Interviewer: What are the two sequences?

Designer: The target is a DUF7673 domain-containing protein from Pseudomonadota: MNVTPLIAPEVRAAVDRLFDLASSDTGQAGRVANFLLAWHNGADWGGFDLADLFGVDRAIAADMATIFTFLGQYPSGIYPDAFGHGDDIVPILQRWRGYTDE

The starting design is an 81-residue minibinder: MDKEVLKRFEKMLKKQKKDAEELETEKQRYEAEEVLEKIELMFEEMAKKGLSKEKLKNALNFFLDFIEASWGKFIDKLRKQ

Modelled complex:
């Protein structure tokens, strides 16, 4: 058996799409970034405004729903670094929260 | 679908619809109702996945935990508008 959980390709694709969107100049990028940063900050889902959930397209909400299908399998938590997005969260923080790169 | 999860979802929606009905203005109520419609949409999208019964139950419970954790702040913010 693998020592690392297998991540379904569908879930990987959804995560990759949301990270691409959060890095884009689209009008929904900030709303998607809020979702990803709330997930990244583990214990702070209250940092995600439900108005942002309403404000994203149906396809984006479906990708969030797909991610939730996987997150529910890990009650101790699983985060973007498990999907290979541990480094690319930094530009999102810089853009949307004003963090400086080290 | 697991009957326990469906009952939990229906119970949550009933409480949240009551919170929305108690909002003072029509604009506030409309905004809360639109969020509730998106929540129903996402629940339905997750239920369509070909997950095993146990995996689907876990996924839906996680989603409902997320919504319940976020609802209070959202509704309180609307009340102050």

Interviewer: Where do they meet?

Designer: Helices 2 and 3 of the binder cover a largely helical, hydrophobic patch that includes the target's W45, L50, L53, F54, A65 and F68. Around it lie the target's charged D49 and R58 and polar T66 and Q73. All structures here are computed models, and every binding outcome is a prediction from them, with nothing measured.

Interviewer: What does E45W do, on helix 2 of the binder?

Designer: It ranks about level with the starting design, which remains the running best. The glutamate only grazes the target's A65, whereas tryptophan lies against R58, A61, A62 and A65. Meanwhile, the binder's K49 stops packing against the target's T66. A broader footprint here brings no net predicted gain.

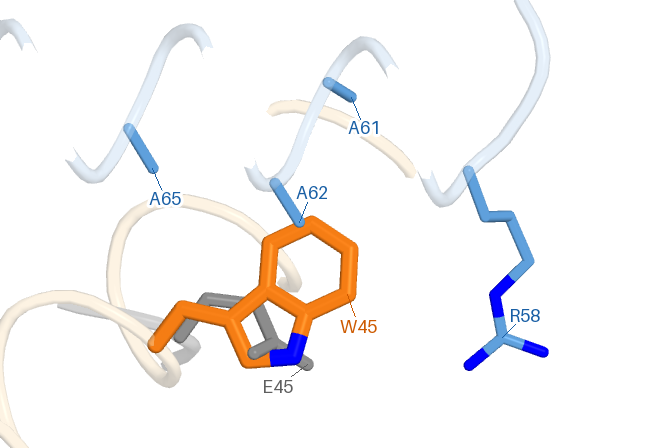
E45W beside the target's R58, A61, A62 and A65, with the old side chain in gray, the new one in orange and target residues in blue. These views use one predicted model apiece and draw its polar contacts as dashes; the text follows the consensus of the predictions, so the two can differ.

Interviewer: And M46F, one position along?

Designer: That variant comes out far behind in the prediction and is dropped. Methionine fits against the target's A65, F68 and T69, but with phenylalanine the complex cannot be modeled reliably. I infer that a flexible chain can adapt to this space where a rigid ring cannot.

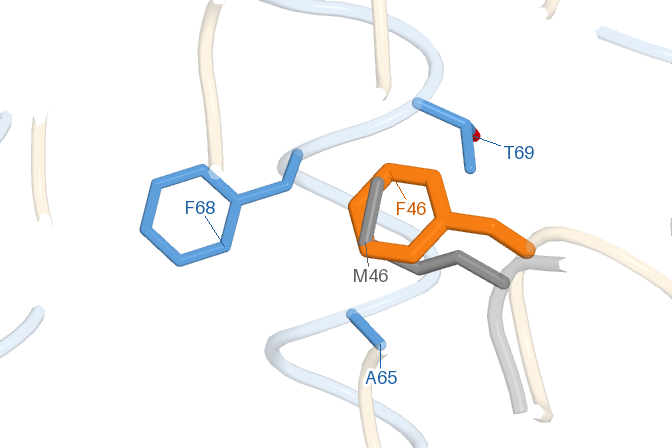
M46F with the target's A65, F68 and T69.

Interviewer: What about K77R, on helix 3?

Designer: The predicted effect is positive, and this becomes the running best. Both lysine and arginine form a salt bridge with the target's D49, though arginine's flat, charged group may pair better with the carboxylate. Elsewhere, the binder's F62 now reaches the target's W45, and the binder's W71 reaches L50, so the benefit may partly reflect how the whole helix settles.

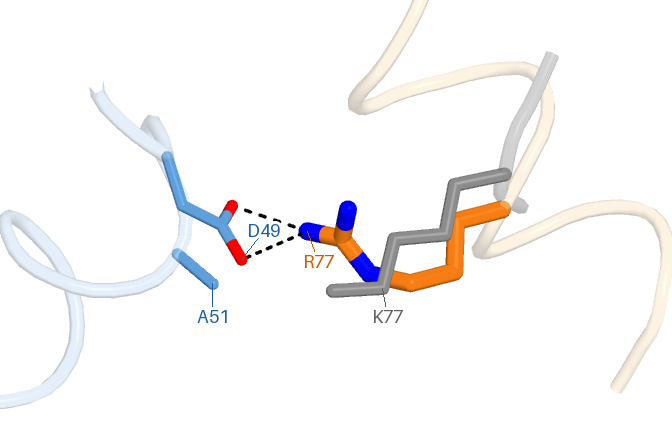
K77R with the target's D49 and A51.

Interviewer: With R77 in place, how does L41E fare on helix 2?

Designer: It is expected to be a much weaker binder, so leucine stays. Leucine rests against the target's R58, A61 and A62. Glutamate keeps to R58 and forms a salt bridge with it, but leaves the alanines. The binder's F62 and F66 also lose the target's W45, and its W71 loses L50. An exposed charge pair seems poor compensation for that nonpolar packing.

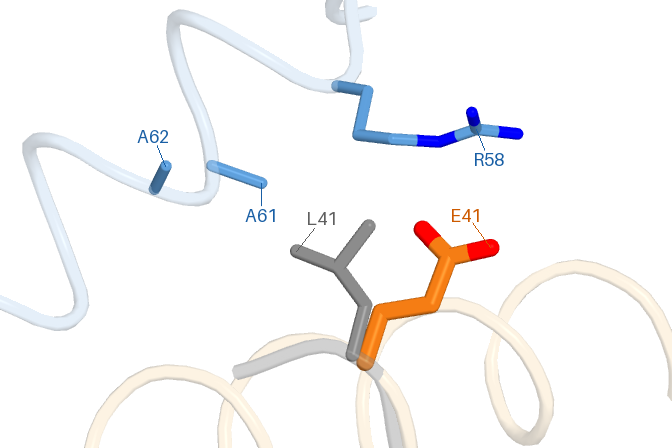
L41E with the target's R58, A61 and A62.

Interviewer: And L41V at the same position?

Designer: It ranks lower than the running best and is set aside. Valine touches the target's R58 but no longer A61 or A62, and the binder's F62 and F66 again come away from the target's W45. Being hydrophobic is apparently not enough, and the side chain probably needs reach as well.

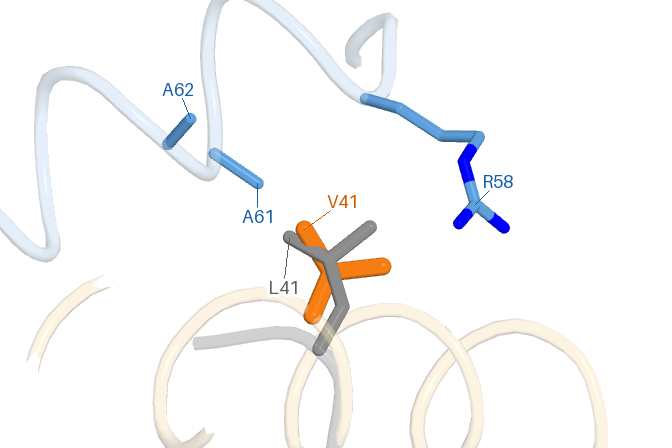
L41V with the target's R58, A61 and A62.

Interviewer: What happens with F62Y, on helix 3?

Designer: This substitution is predicted to stabilize the complex, and it joins K77R in the running best. The ring still lies against the target's F68, L71 and G72, while packing against W45 gives way to a hydrogen bond. The binder's A69 also meets that tryptophan, and its K73 bonds to the backbone of the target's G47, although its L41 and K49 shed some packing. The hydroxyl plausibly adds a polar anchor while preserving the ring's fit.

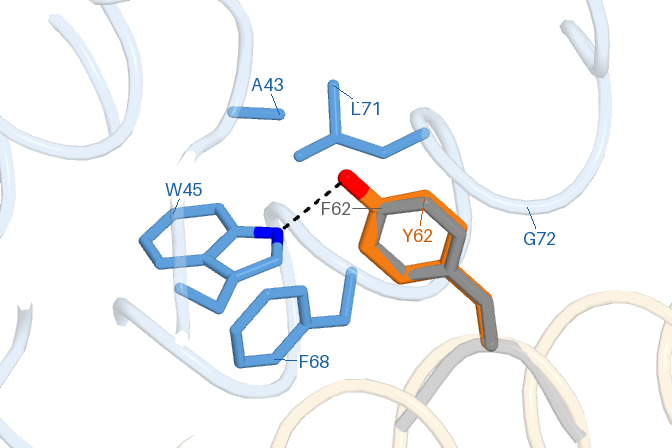
F62Y with the target's A43, W45, F68, L71 and G72.

Interviewer: What if that position then changes again, with Y62M?

Designer: The predicted effect is strongly negative, and tyrosine is kept. Methionine retains the target's L71 and G72 but loses both F68 and the hydrogen bond to W45. The binder's K55 and K73 also lose hydrogen bonds to the target, while its L41 and K49 recover some packing. Since phenylalanine and tyrosine both reach F68, the aromatic ring seems to matter as well as the hydroxyl.

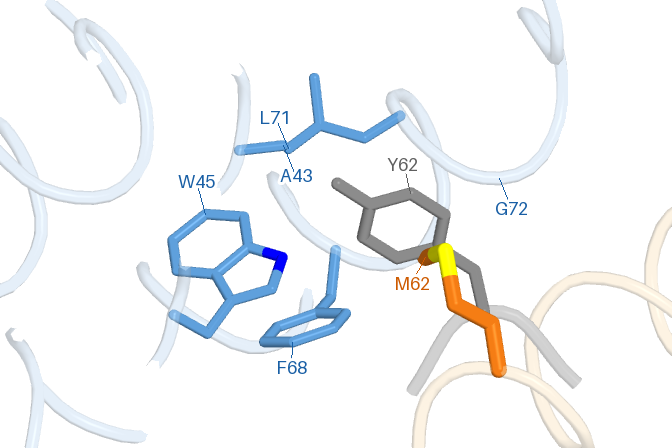
Y62M with the target's A43, W45, F68, L71 and G72.

Interviewer: How about A59R, a turn earlier on that helix?

Designer: It ranks far lower and is not carried forward. Alanine sits against the target's T69, and the arginine variant yields no dependable binding arrangement. The likely reason is that the helix passes too close to the target here to admit a long, charged side chain.

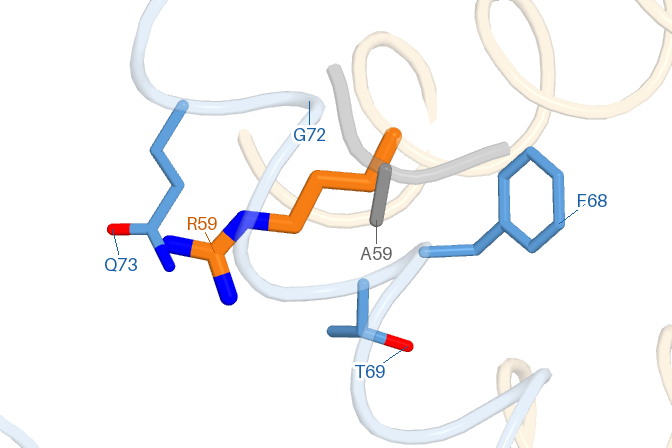
A59R with the target's F68, T69, G72 and Q73.

Interviewer: On helix 2, what does M42F give?

Designer: It is predicted to destabilize the complex greatly, so methionine remains. M42 nestles among the target's L53, A61, M64, A65 and F68. With phenylalanine, the binder's placement becomes uncertain, leaving no trustworthy contacts to compare. As at binder position 46, I suspect the space suits a slim, bendable chain better than a ring.

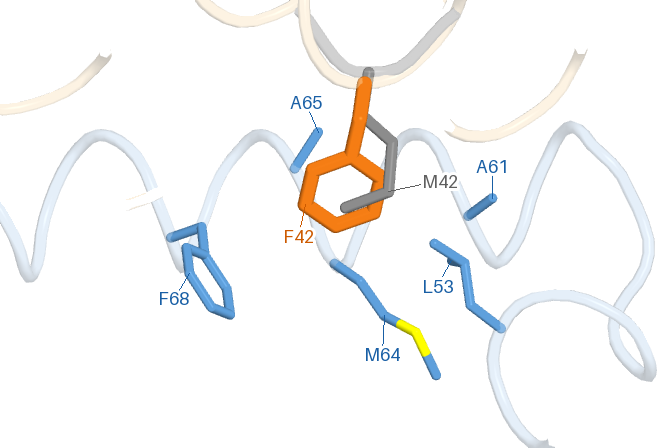
M42F with the target's L53, A61, M64, A65 and F68.

Interviewer: And K73G, on helix 3?

Designer: The prediction is essentially unchanged, and the running best keeps its lysine. That lysine donates a hydrogen bond to the backbone of the target's G47, whereas glycine makes no lasting contact. The binder's K49 regains packing against the target's T66. Either that offsets the loss, or the hydrogen bond contributes little.

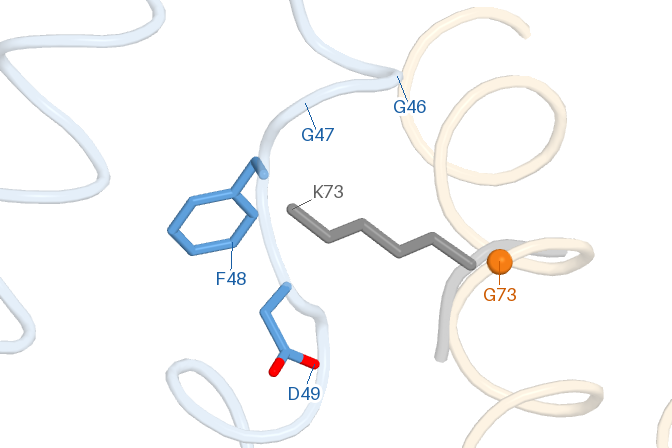
K73G with the target's G46, G47, F48 and D49.

Interviewer: What does L41F do?

Designer: It comes out ahead in the prediction, giving a running best of L41F/F62Y/K77R. In the design carrying Y62, leucine touches only the target's R58, while phenylalanine extends over A61 and A62 too. The binder's I67 and S70 also gain packing against the target's L50 and F48, respectively. A broad ring probably suits the surface formed by the arginine's long side chain and the small alanines.

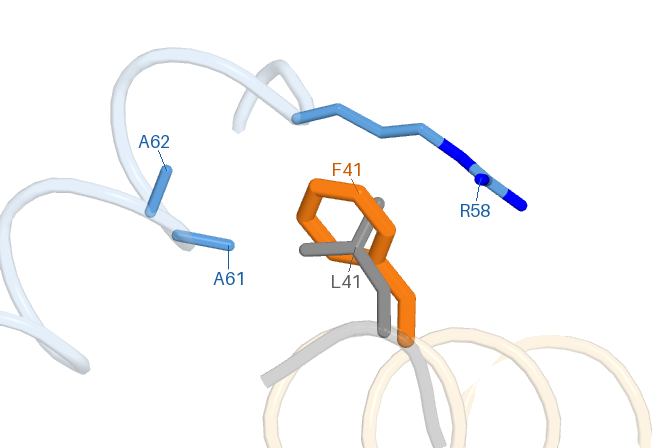
L41F with the target's R58, A61 and A62.

Interviewer: How does K38L compare, on the same helix?

Designer: It is expected to be a weaker binder and is discarded. Lysine hydrogen-bonds to the backbone of the target's L53, F54 and V56, while its stem lies along L53, R58 and A61. Leucine keeps the packing on L53 and R58 but has no amino group to offer those carbonyls. The binder's Y30 and E31 pick up the target's F54, but other contacts slip, including the binder's V35 against L50. The lysine's charged tip appears to be a real anchor.

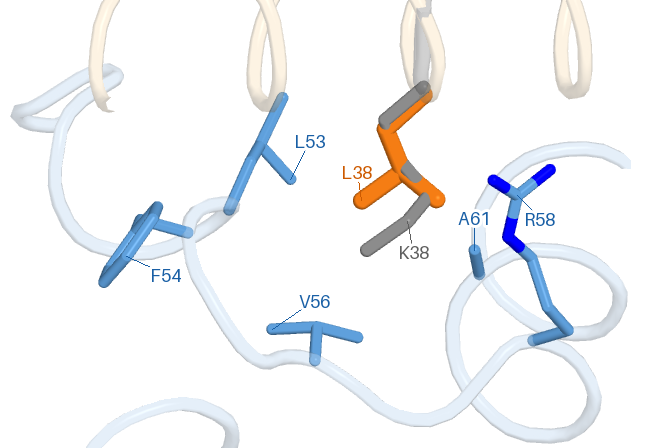
K38L with the target's L53, F54, V56, R58 and A61.

Interviewer: And F66K, on helix 3?

Designer: This variant comes out behind in the prediction, so phenylalanine stays. Its ring sits among the target's W45, F48, L50 and F68, of which lysine keeps only F68. The binder's Y62 also loses its hydrogen bond to the target's W45, and its K38 and N58 lose hydrogen bonds too. New packing against the target's F54 evidently does not make up for placing a charge in a hydrophobic cluster.

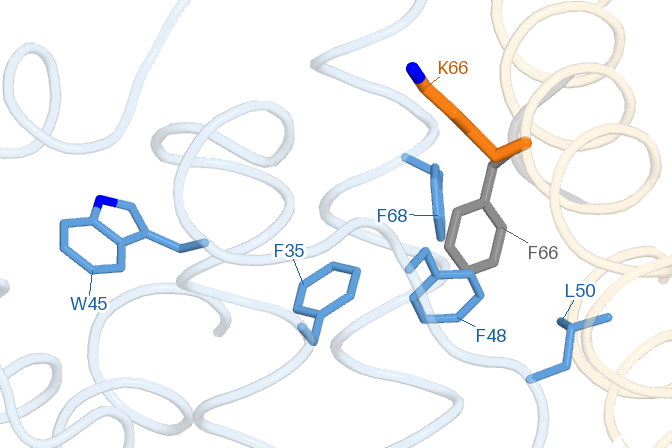
F66K with the target's F35, W45, F48, L50 and F68.

Interviewer: What about the charge reversal E37K, on helix 2?

Designer: It ranks about the same and is not adopted. Glutamate has no persistent contact with the target, and lysine merely brushes R58. The position seems too peripheral for its charge to matter much.

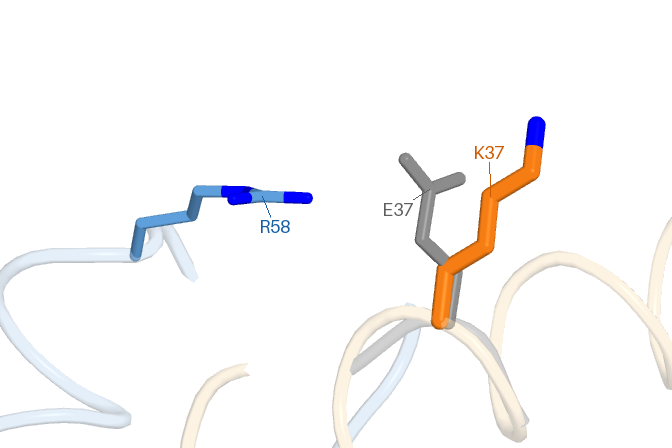
E37K with the target's R58.

Interviewer: How does F41Y turn out?

Designer: The predicted effect is neutral, and the running best retains phenylalanine. Tyrosine keeps the target's R58 but loses A61 and A62, with no new hydrogen bond. The contacts alone don't explain the tie. It suggests that a large ring against R58 matters more than touching the alanines.

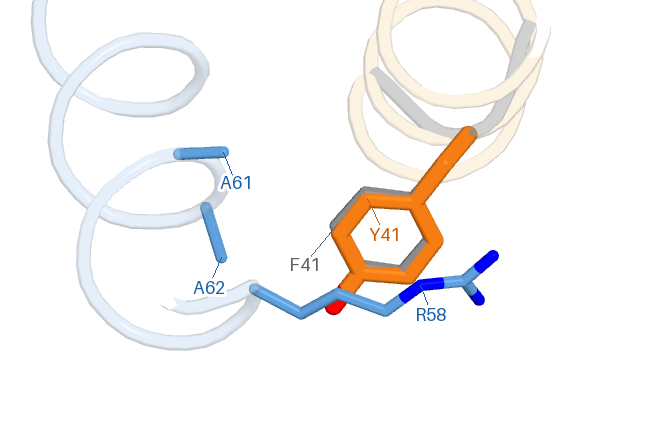
F41Y with the target's R58, A61 and A62.

Interviewer: And E37Q?

Designer: It comes out level in the prediction, so glutamate stays. Glutamine skims the target's R58, where glutamate has no stable contact, and the binder's Y30 gains packing against the target's F54. Negative, positive and neutral side chains thus fare alike here, as would fit a position mostly exposed to solvent.

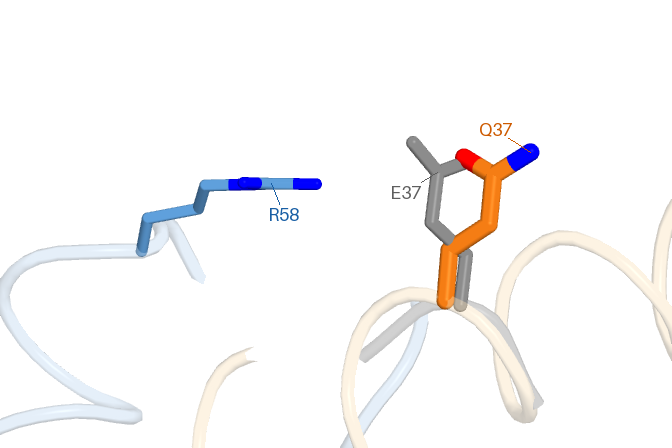
E37Q with the target's R58.

Interviewer: Which design is best overall?

Designer: L41F/F62Y/K77R ranks far higher than the starting design, and its interface is modeled with confidence. Its sequence is: MDKEVLKRFEKMLKKQKKDAEELETEKQRYEAEEVLEKIEFMFEEMAKKGLSKEKLKNALNYFLDFIEASWGKFIDRLRKQ

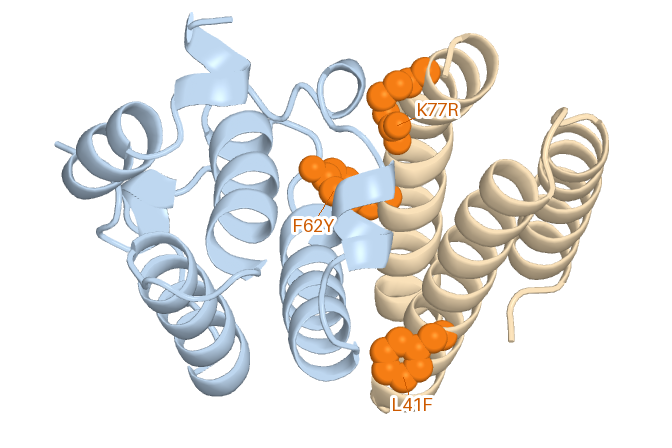
The whole final complex, with the target in pale blue, the binder in pale orange and the side chains that differ from the start as orange spheres.

Interviewer: What does this target want from a binder?

Designer: The predictions favor a closely fitted hydrophobic core with specific polar anchors. On the binder's helix 2, that means flexible methionines at 42 and 46 facing the target's A65 and F68, and an aromatic ring at 41 against R58. Binder position 38 favors lysine, which reaches the backbone of the target's L53, F54 and V56.

On helix 3, they favor a small alanine at 59, tyrosine at 62 to pack against the target's F68 and bond to W45, phenylalanine at 66 in the hydrophobic cluster, and arginine at 77 opposite the target's D49.

Binder positions 37, 45 and 73 tolerate the substitutions tried, with no predicted gain. The predictions argue against phenylalanine at binder positions 42 or 46, a long charged residue at 59, a short or acidic one at 41, losing the ring at 62 or 66, and replacing K38 with a purely hydrophobic side chain.